# Side-chain swaps in a minibinder for a Myxococcales porin

The target is a porin from a Myxococcales bacterium, possibly just one domain of it.

Target sequence: MTIAGVASGSGTDIPADNWRPTADVGYAVSMGEMRGKINTATVQLKLEYANDVRSSAGTIAIGNTISANGMLDPTTTTDISTLRAYRFWRPVWNIIGDGTNLACCAVGGAVAVFKA

Starting minibinder, 93 residues: GTVTIEIDIDNNEVEITAEYKDKDGNVTTVTVKKPLKDANKPIYFPGDGNDPEFGAEITIIDDGDTITITKKRAGTDEEKTATVPRPKPRKHR

Predicted starting complex, target first:
Amino acid sequence: MTIAGVASGSGTDIPADNWRPTADVGYAVSMGEMRGKINTATVQLKLEYANDVRSSAGTIAIGNTISANGMLDPTTTTDISTLRAYRFWRPVWNIIGDGTNLACCAVGGAVAVFKA
Amino acid sequence: GTVTIEIDIDNNEVEITAEYKDKDGNVTTVTVKKPLKDANKPIYFPGDGNDPEFGAEITIIDDGDTITITKKRAGTDEEKTATVPRPKPRKHR
Repeated sequence: MTIAGVASGSGTDIPADNWRPTADVGYAVSMGEMRGKINTATVQLKLEYANDVRSSAGTIAIGNTISANGMLDPTTTTDISTLRAYRFWRPVWNIIGDGTNLACCAVGGAVAVFKA
Repeated sequence: GTVTIEIDIDNNEVEITAEYKDKDGNVTTVTVKKPLKDANKPIYFPGDGNDPEFGAEITIIDDGDTITITKKRAGTDEEKTATVPRPKPRKHR
């Protein structure tokens, strides 16, 4: 279970530890979930991309915002072609607190990327 | 943990990678690679801290026209299903 303690109202990115090599990619499906929410917290699944794993080049949001415990309905992002310009990608969880209280939750989920 | 599913339409293969922290805080990675036709039965992936309720069962059904992905929270009846059009083969193949 992953728990993030964040008070920030502007969001904090919590990346996966592993980068994946980029191939020809078409679109993504996001299947996120939240558990154990304490205080106000919202989360969103994103894909991060880079040519150098030490220097992120940016992110694309691929999930709807989750603000309650449970499994989120899947979303499809039909154009993730930006990733093709970069050598590596990884999932990232963006967490937004209320700016005052430490927000905590466990996040999980699946991201499907189609090579097409 | 986070589960990454890479579906290779041209080769009809799927690679599923689960990243999770064990109860000691060590990052562990489990990878399953198989023909897409063999992913039509649930594949179990562990959850963070050995918590089975954060584990997932992944099923992928390719009927030729659509791809259906089901993620079930292991040990529960909770699941979500995504159905998308089957991508066209890549042009440079």

The site centers on the target strand from G109 to K115, which pairs with the binder's first strand. Nearby, the target presents hydrophobic M31, M71 and F114, and charged R20, E33 and R35.

All structures here are computed, as is every verdict on binding; nothing is measured. Each trial modifies the reference, meaning the best design so far.

## 1. E78D

Binder loop residue E78 grazes target M71. Is the E78D variant a tighter or looser binder?

Result: Neither; predicted affinity roughly matches the reference, which stays. D78 also grazes target M71, so shortening this peripheral acid seems to matter little.

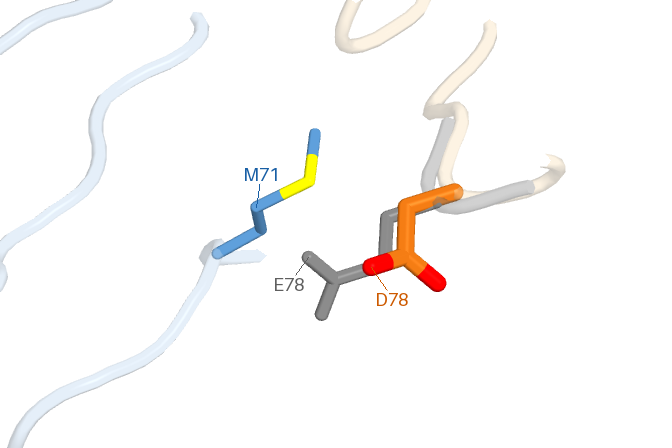
E78D beside target M71, with the old side chain gray, the new one orange and target residues blue. The close-ups each come from a single predicted structure, whose polar contacts are dashed; some don't hold up in repeat predictions, and the text doesn't count them.

## 2. D8Y

Binder D8, in strand 1, rests against target K115. Could D8Y boost affinity?

Result: No, it is predicted to reduce binding sharply. Y8 still meets target K115, while contacts shift elsewhere, including binder R90 leaving target D24. A bulky neutral ring may suit this lysine less than a small acid does.

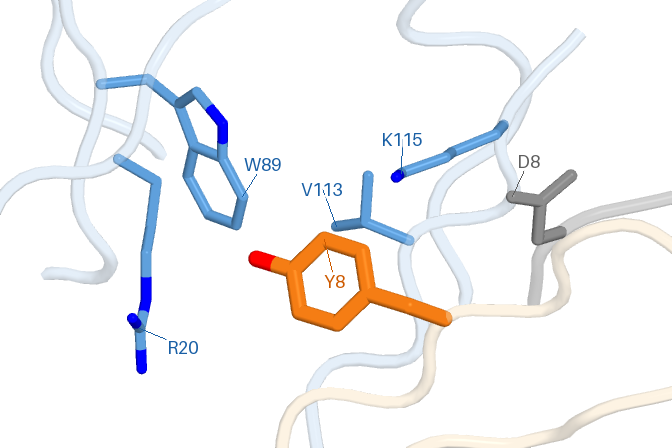
D8Y with target R20, W89, V113 and K115, the old binder superimposed on the new pose.

## 3. I7K + D51N + K88D

Binder I7 forms backbone hydrogen bonds with target V113 and K115 and lies against F114. In the binder's loops, D51 has no lasting contact and K88 brushes target A116. Would these swaps hurt?

Result: Yes, they are predicted to hurt badly, and no reliable bound arrangement emerges. Placing a charge against target F114 is a plausible cause, though not an isolated one.

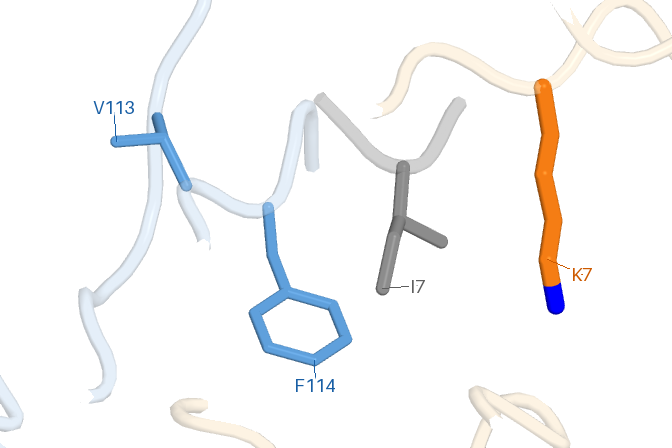
I7K with target V113 and F114, the variant superimposed on the earlier design's pose.

## 4. I9T

Binder loop residue I9 lightly touches target F114 and K115. Keep I9T, cut it, or indifferent?

Result: Keep; predicted binding improves, and this becomes the reference. T9 makes no lasting contact, and binder G1 loses its backbone hydrogen bond to target G109. The contacts do not explain the gain.

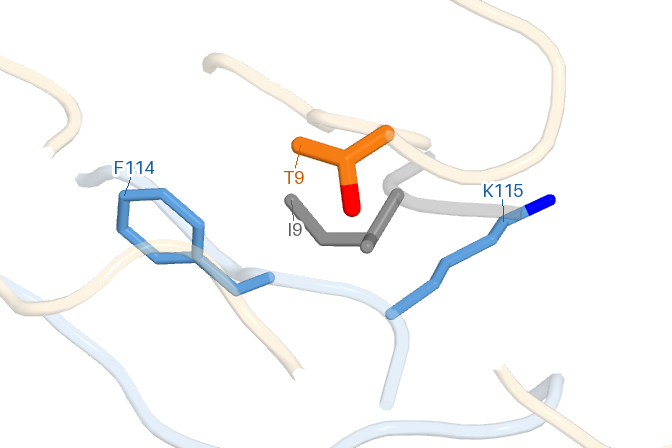
I9T near target F114 and K115.

## 5. V3I + E53D + I67F

Binder V3 pairs with the backbone of target G109 and V111 and touches A110. Binder E53 has no stable contact in this reference, while I67, in strand 6, meets target F114. Would these swaps be a step backward?

Result: Yes, modelled binding worsens. I3 and F67 retain their partners, and D53 gains a salt bridge to target R35. However, binder I69 leaves target M31 and binder D8 leaves target K115, suggesting disturbed packing.

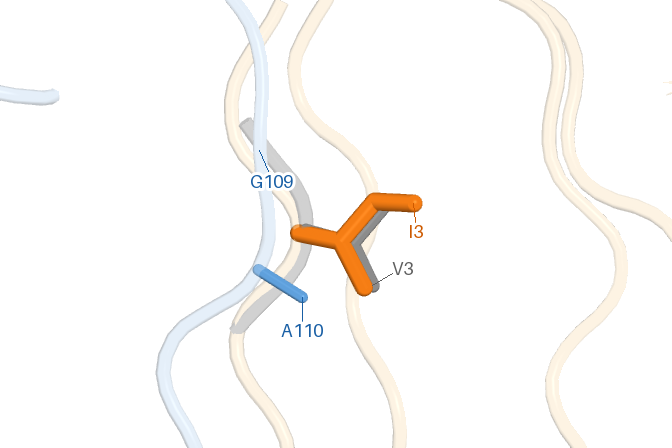
V3I beside target G109 and A110.

## 6. E53K + F54Y + E78K

Among the binder's loop residues, E53 lacks a steady partner, F54 lies against target R35, and E78 grazes target M71. Is this variant tighter or looser?

Result: Looser, by prediction. K53 hydrogen-bonds through its backbone to target R35, while Y54 and K78 keep the old contacts. Extra positive charge near that arginine may be unfavorable.

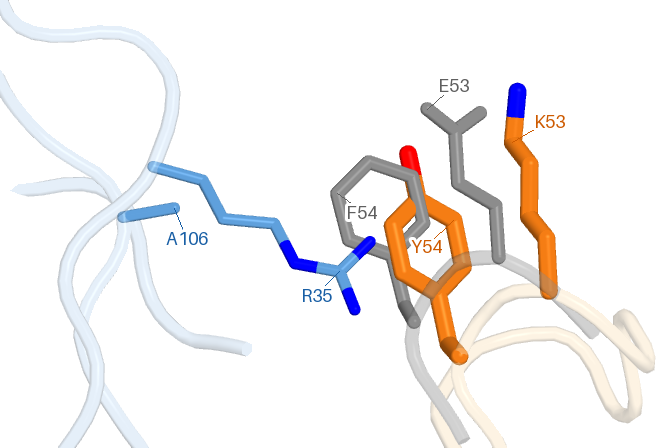
F54Y and E53K with target R35 and A106.

## 7. V3Y + T17Y + R90Q

Binder V3 sits on target A110, and binder T17, in strand 2, skims target D17 and R20. Binder R90 touches target A116 and forms a salt bridge with D24. Could these swaps boost affinity?

Result: No, they are expected to reduce it. Y3 preserves strand pairing, and Y17 contacts target N18 and R20. Q90 only brushes target A116, so the lost salt bridge may outweigh the additions.

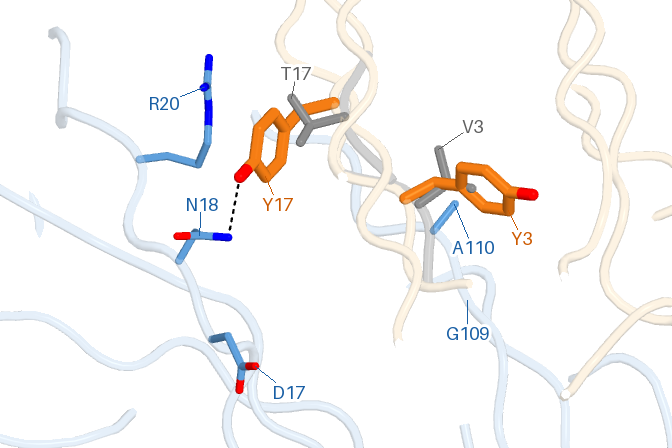
V3Y and T17Y with target D17, N18, R20, G109 and A110.

## 8. D8K + T17E + H92K

Binder D8 meets target K115, binder T17 skims target D17 and R20, and binder H92 has no regular partner. Would these swaps hurt?

Result: Yes, they are predicted to hurt. E17 gains a salt bridge to target R20, but K8 puts a positive charge against target K115, and binder E6 leaves target W89. As with D8Y, losing the acid at position 8 may be costly.

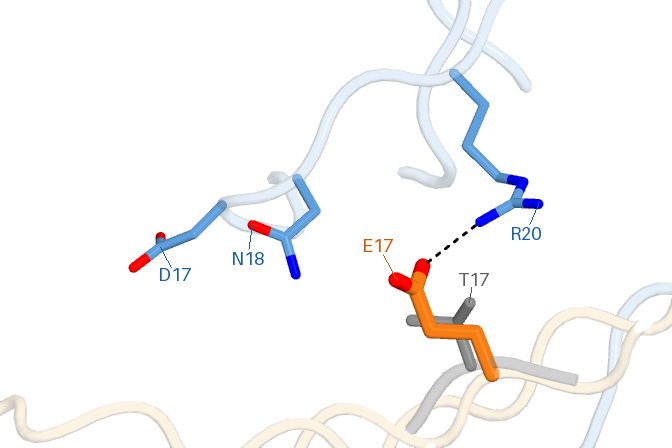
T17E with target D17, N18 and R20.

## 9. I5V + E6R + E79D

Binder I5 pairs with target V111 and V113 and covers A112. Binder E6 forms a salt bridge with target R20 and touches W89, while binder E79 grazes target M71. Keep, cut, or indifferent?

Result: Cut; predicted binding falls steeply. V5 and D79 preserve their contacts, but R6 merely brushes target V113. Reversing the charge beside target R20 is the likeliest cause.

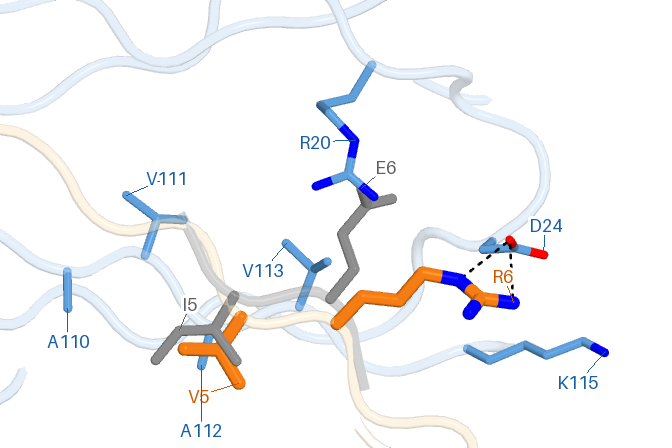
I5V and E6R with target R20, D24, A110, V111, A112, V113 and K115.

## 10. E6N + T17Y + A82V

Binder E6 engages target R20 and W89, and binder T17 skims target D17 and R20. Binder A82, in strand 7, touches target P74. Would these swaps be a step backward?

Result: Yes, a large one in the model. Y17 hydrogen-bonds to target N18 and V82 adds target V29, but N6 contacts only target V113. Losing the acid at position 6 again looks expensive, though three swaps share the outcome.

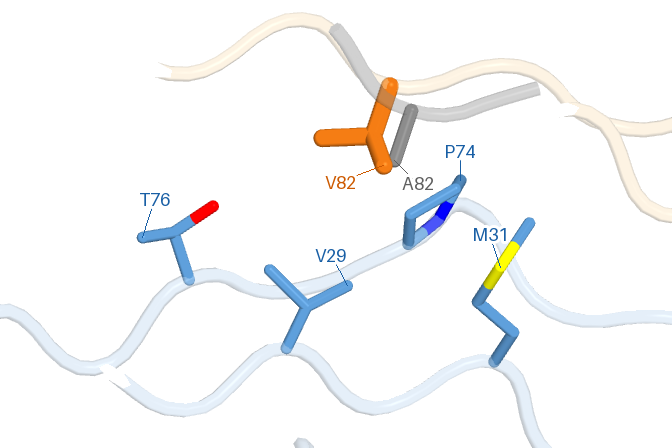
A82V with target V29, M31, P74 and T76.

## 11. I67F

Binder I67 lies against target F114. Is the I67F variant tighter or looser?

Result: Predicted looser. F67 still meets target F114, so the contacts offer no explanation. A rigid ring may fit less well than branched isoleucine, which could also account for some of trial 5's loss.

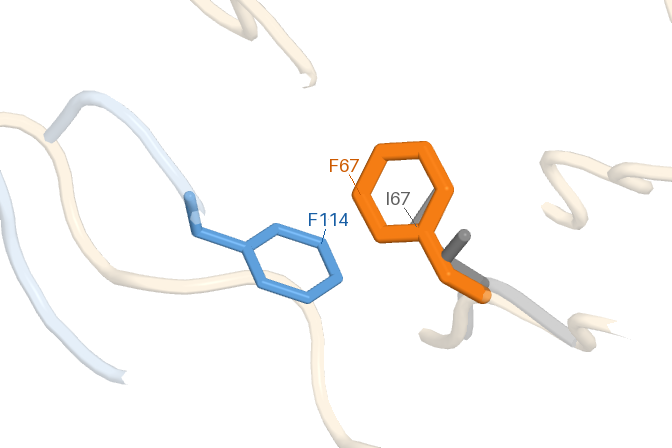
I67F beside target F114.

## 12. I5A + E53Q + R86D

Binder I5 pairs with the target strand and covers A112. Binder E53 lacks a stable contact, and binder R86 brushes target Y27. Could these swaps boost affinity?

Result: No, computed affinity drops greatly. Q53 gains a backbone hydrogen bond to target R35, but A5 hardly reaches the target strand, D86 has no steady partner, and binder R90 leaves target D24 and A116. Alanine may be too small to hold the paired strands snugly.

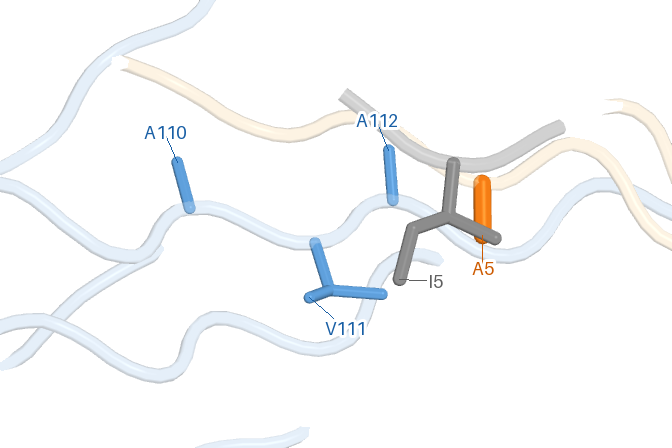
I5A with target A110, V111 and A112.

## 13. V3I + T17E + K71R

Binder V3 sits on target A110, and binder T17 skims target D17 and R20. Binder K71, in strand 6, touches target M31 and G109 and forms a salt bridge with E33. Would these swaps hurt?

Result: No, they are predicted to help, and all three join I9T in the reference. I3 keeps the old contacts. E17 hydrogen-bonds to target N18 and forms a salt bridge with R20, while R71 retains lysine's partners and adds target M71. Better charge matching and packing probably contribute, but no swap earns the credit alone.

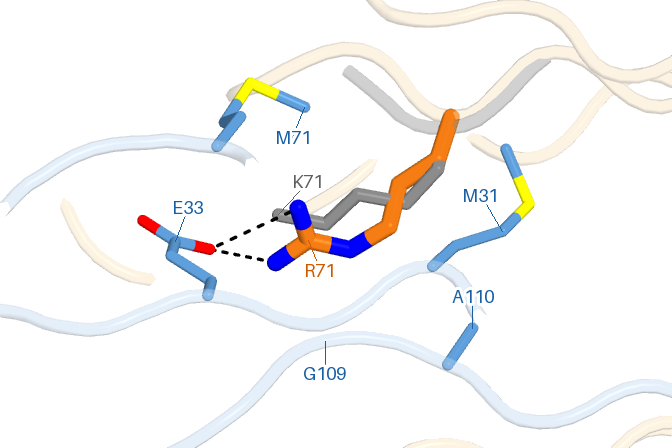
K71R with target M31, E33, M71, G109 and A110.

## 14. E78L

Binder E78 still grazes target M71. Keep E78L, cut it, or indifferent?

Result: Indifferent; predicted binding is about flat, so E78 stays. L78 also only skims target M71, apparently too distant for its hydrophobic surface to pay off.

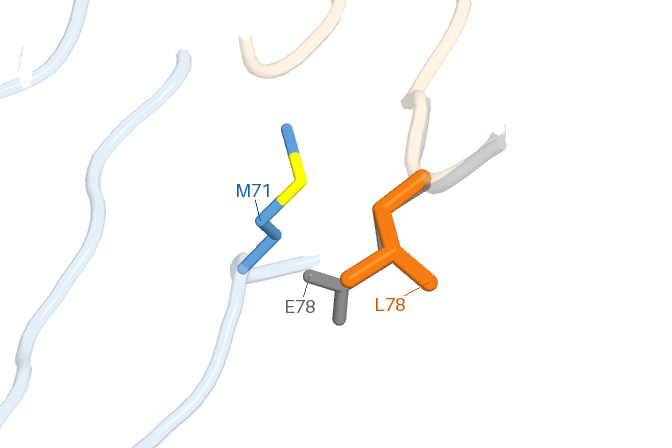
E78L beside target M71.

## 15. T4V + I67F + R71Q

Binder T4 touches target R20 and W89, and binder I67 meets target F114. Binder R71 contacts target M31, M71, G109 and E33. Would these swaps be a step backward?

Result: Yes, modelled binding worsens greatly. V4 adds target P91 and F67 stays on target F114. Q71 keeps both target methionines but loses G109 and the E33 salt bridge, probably compounding the penalty of I67F.

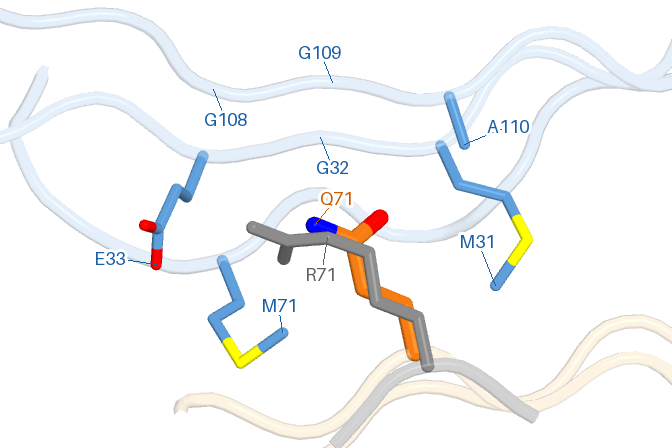
R71Q with target M31, G32, E33, M71, G108, G109 and A110.

## 16. E6D + E17K + A82N

Binder E6 and E17 both form salt bridges with target R20 and touch target W89 and N18, respectively. Binder A82 meets target P74. Is this variant tighter or looser?

Result: Looser in the prediction. The shorter D6 keeps its bridge but loses its packing, and K17 brings like charge near target R20. These changes plausibly outweigh N82's new hydrogen bond to target T76.

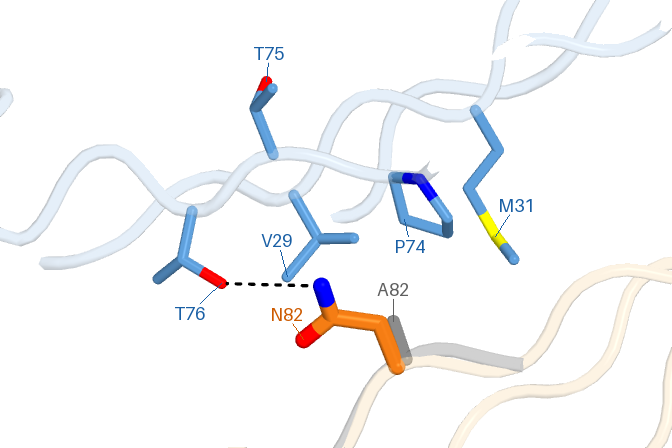
A82N with target V29, M31, P74, T75 and T76.

## 17. R71T

Binder R71 reaches across target M31, M71 and G109 and pairs with E33. Could R71T boost affinity?

Result: No, it is predicted to weaken binding sharply. T71 loses the salt bridge and scarcely touches the target's methionines. This lone swap suggests that the position needs reach, positive charge or both.

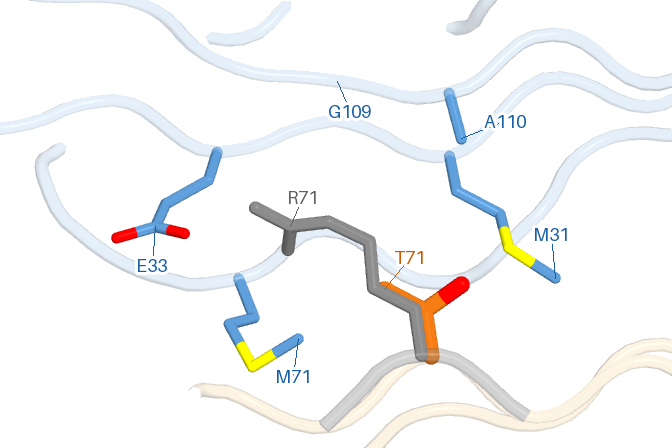
R71T with target M31, E33, M71, G109 and A110.

## 18. E15D + E17Q + E79D

Binder E15 and E17 form salt bridges with target R20, and E17 also hydrogen-bonds to target N18. Binder E79 grazes target M71. Would these swaps hurt?

Result: No, they have no real effect on predicted binding, and the reference stays. D15 keeps its bridge, D79 remains peripheral, and Q17 hydrogen-bonds to target N18 and R20. Hydrogen bonding may therefore suffice at position 17.

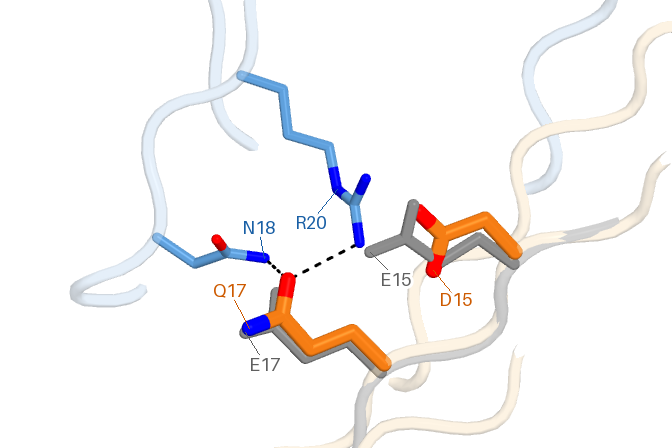
E17Q and E15D with target N18 and R20.

## What this target wants

The best design, from trial 13, carries V3I + I9T + T17E + K71R. It is predicted to bind far better than the start, with a confidently modelled interface.

Final sequence: GTITIEIDTDNNEVEIEAEYKDKDGNVTTVTVKKPLKDANKPIYFPGDGNDPEFGAEITIIDDGDTITITRKRAGTDEEKTATVPRPKPRKHR

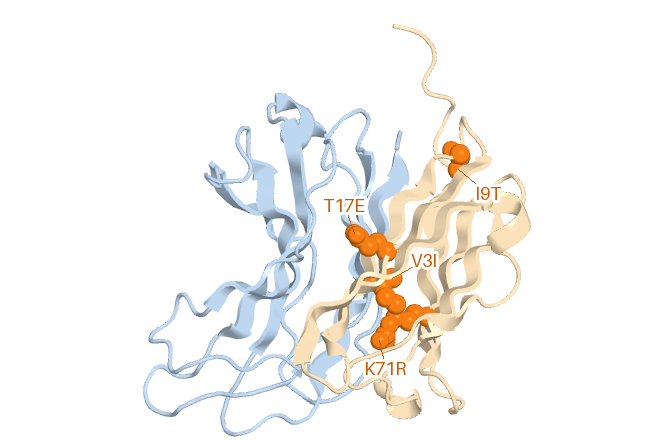
The final complex, target pale blue and binder pale orange, with side chains that differ from the start as orange spheres.

The predictions favor a paired first strand, with branched hydrophobic side chains at binder positions 3, 5 and 7 against target A110, A112 and F114. They prefer isoleucine to phenylalanine at binder position 67, and threonine to isoleucine at 9.

Around that core, they favor a long, positive side chain at binder position 71, reaching past the target's methionines to E33. Target R20 suits acids at binder positions 6 and 15, with glutamate or glutamine at 17. Binder D8 beside target K115 and binder R90 beside target D24 appear worth retaining, while position 78 tolerates aspartate or leucine.

The predictions discourage tyrosine at binder position 8 and threonine at 71. On the weaker evidence of combined swaps, they also discourage alanine at 5, lysine at 7, and positive charges facing the target's R20, R35 or K115.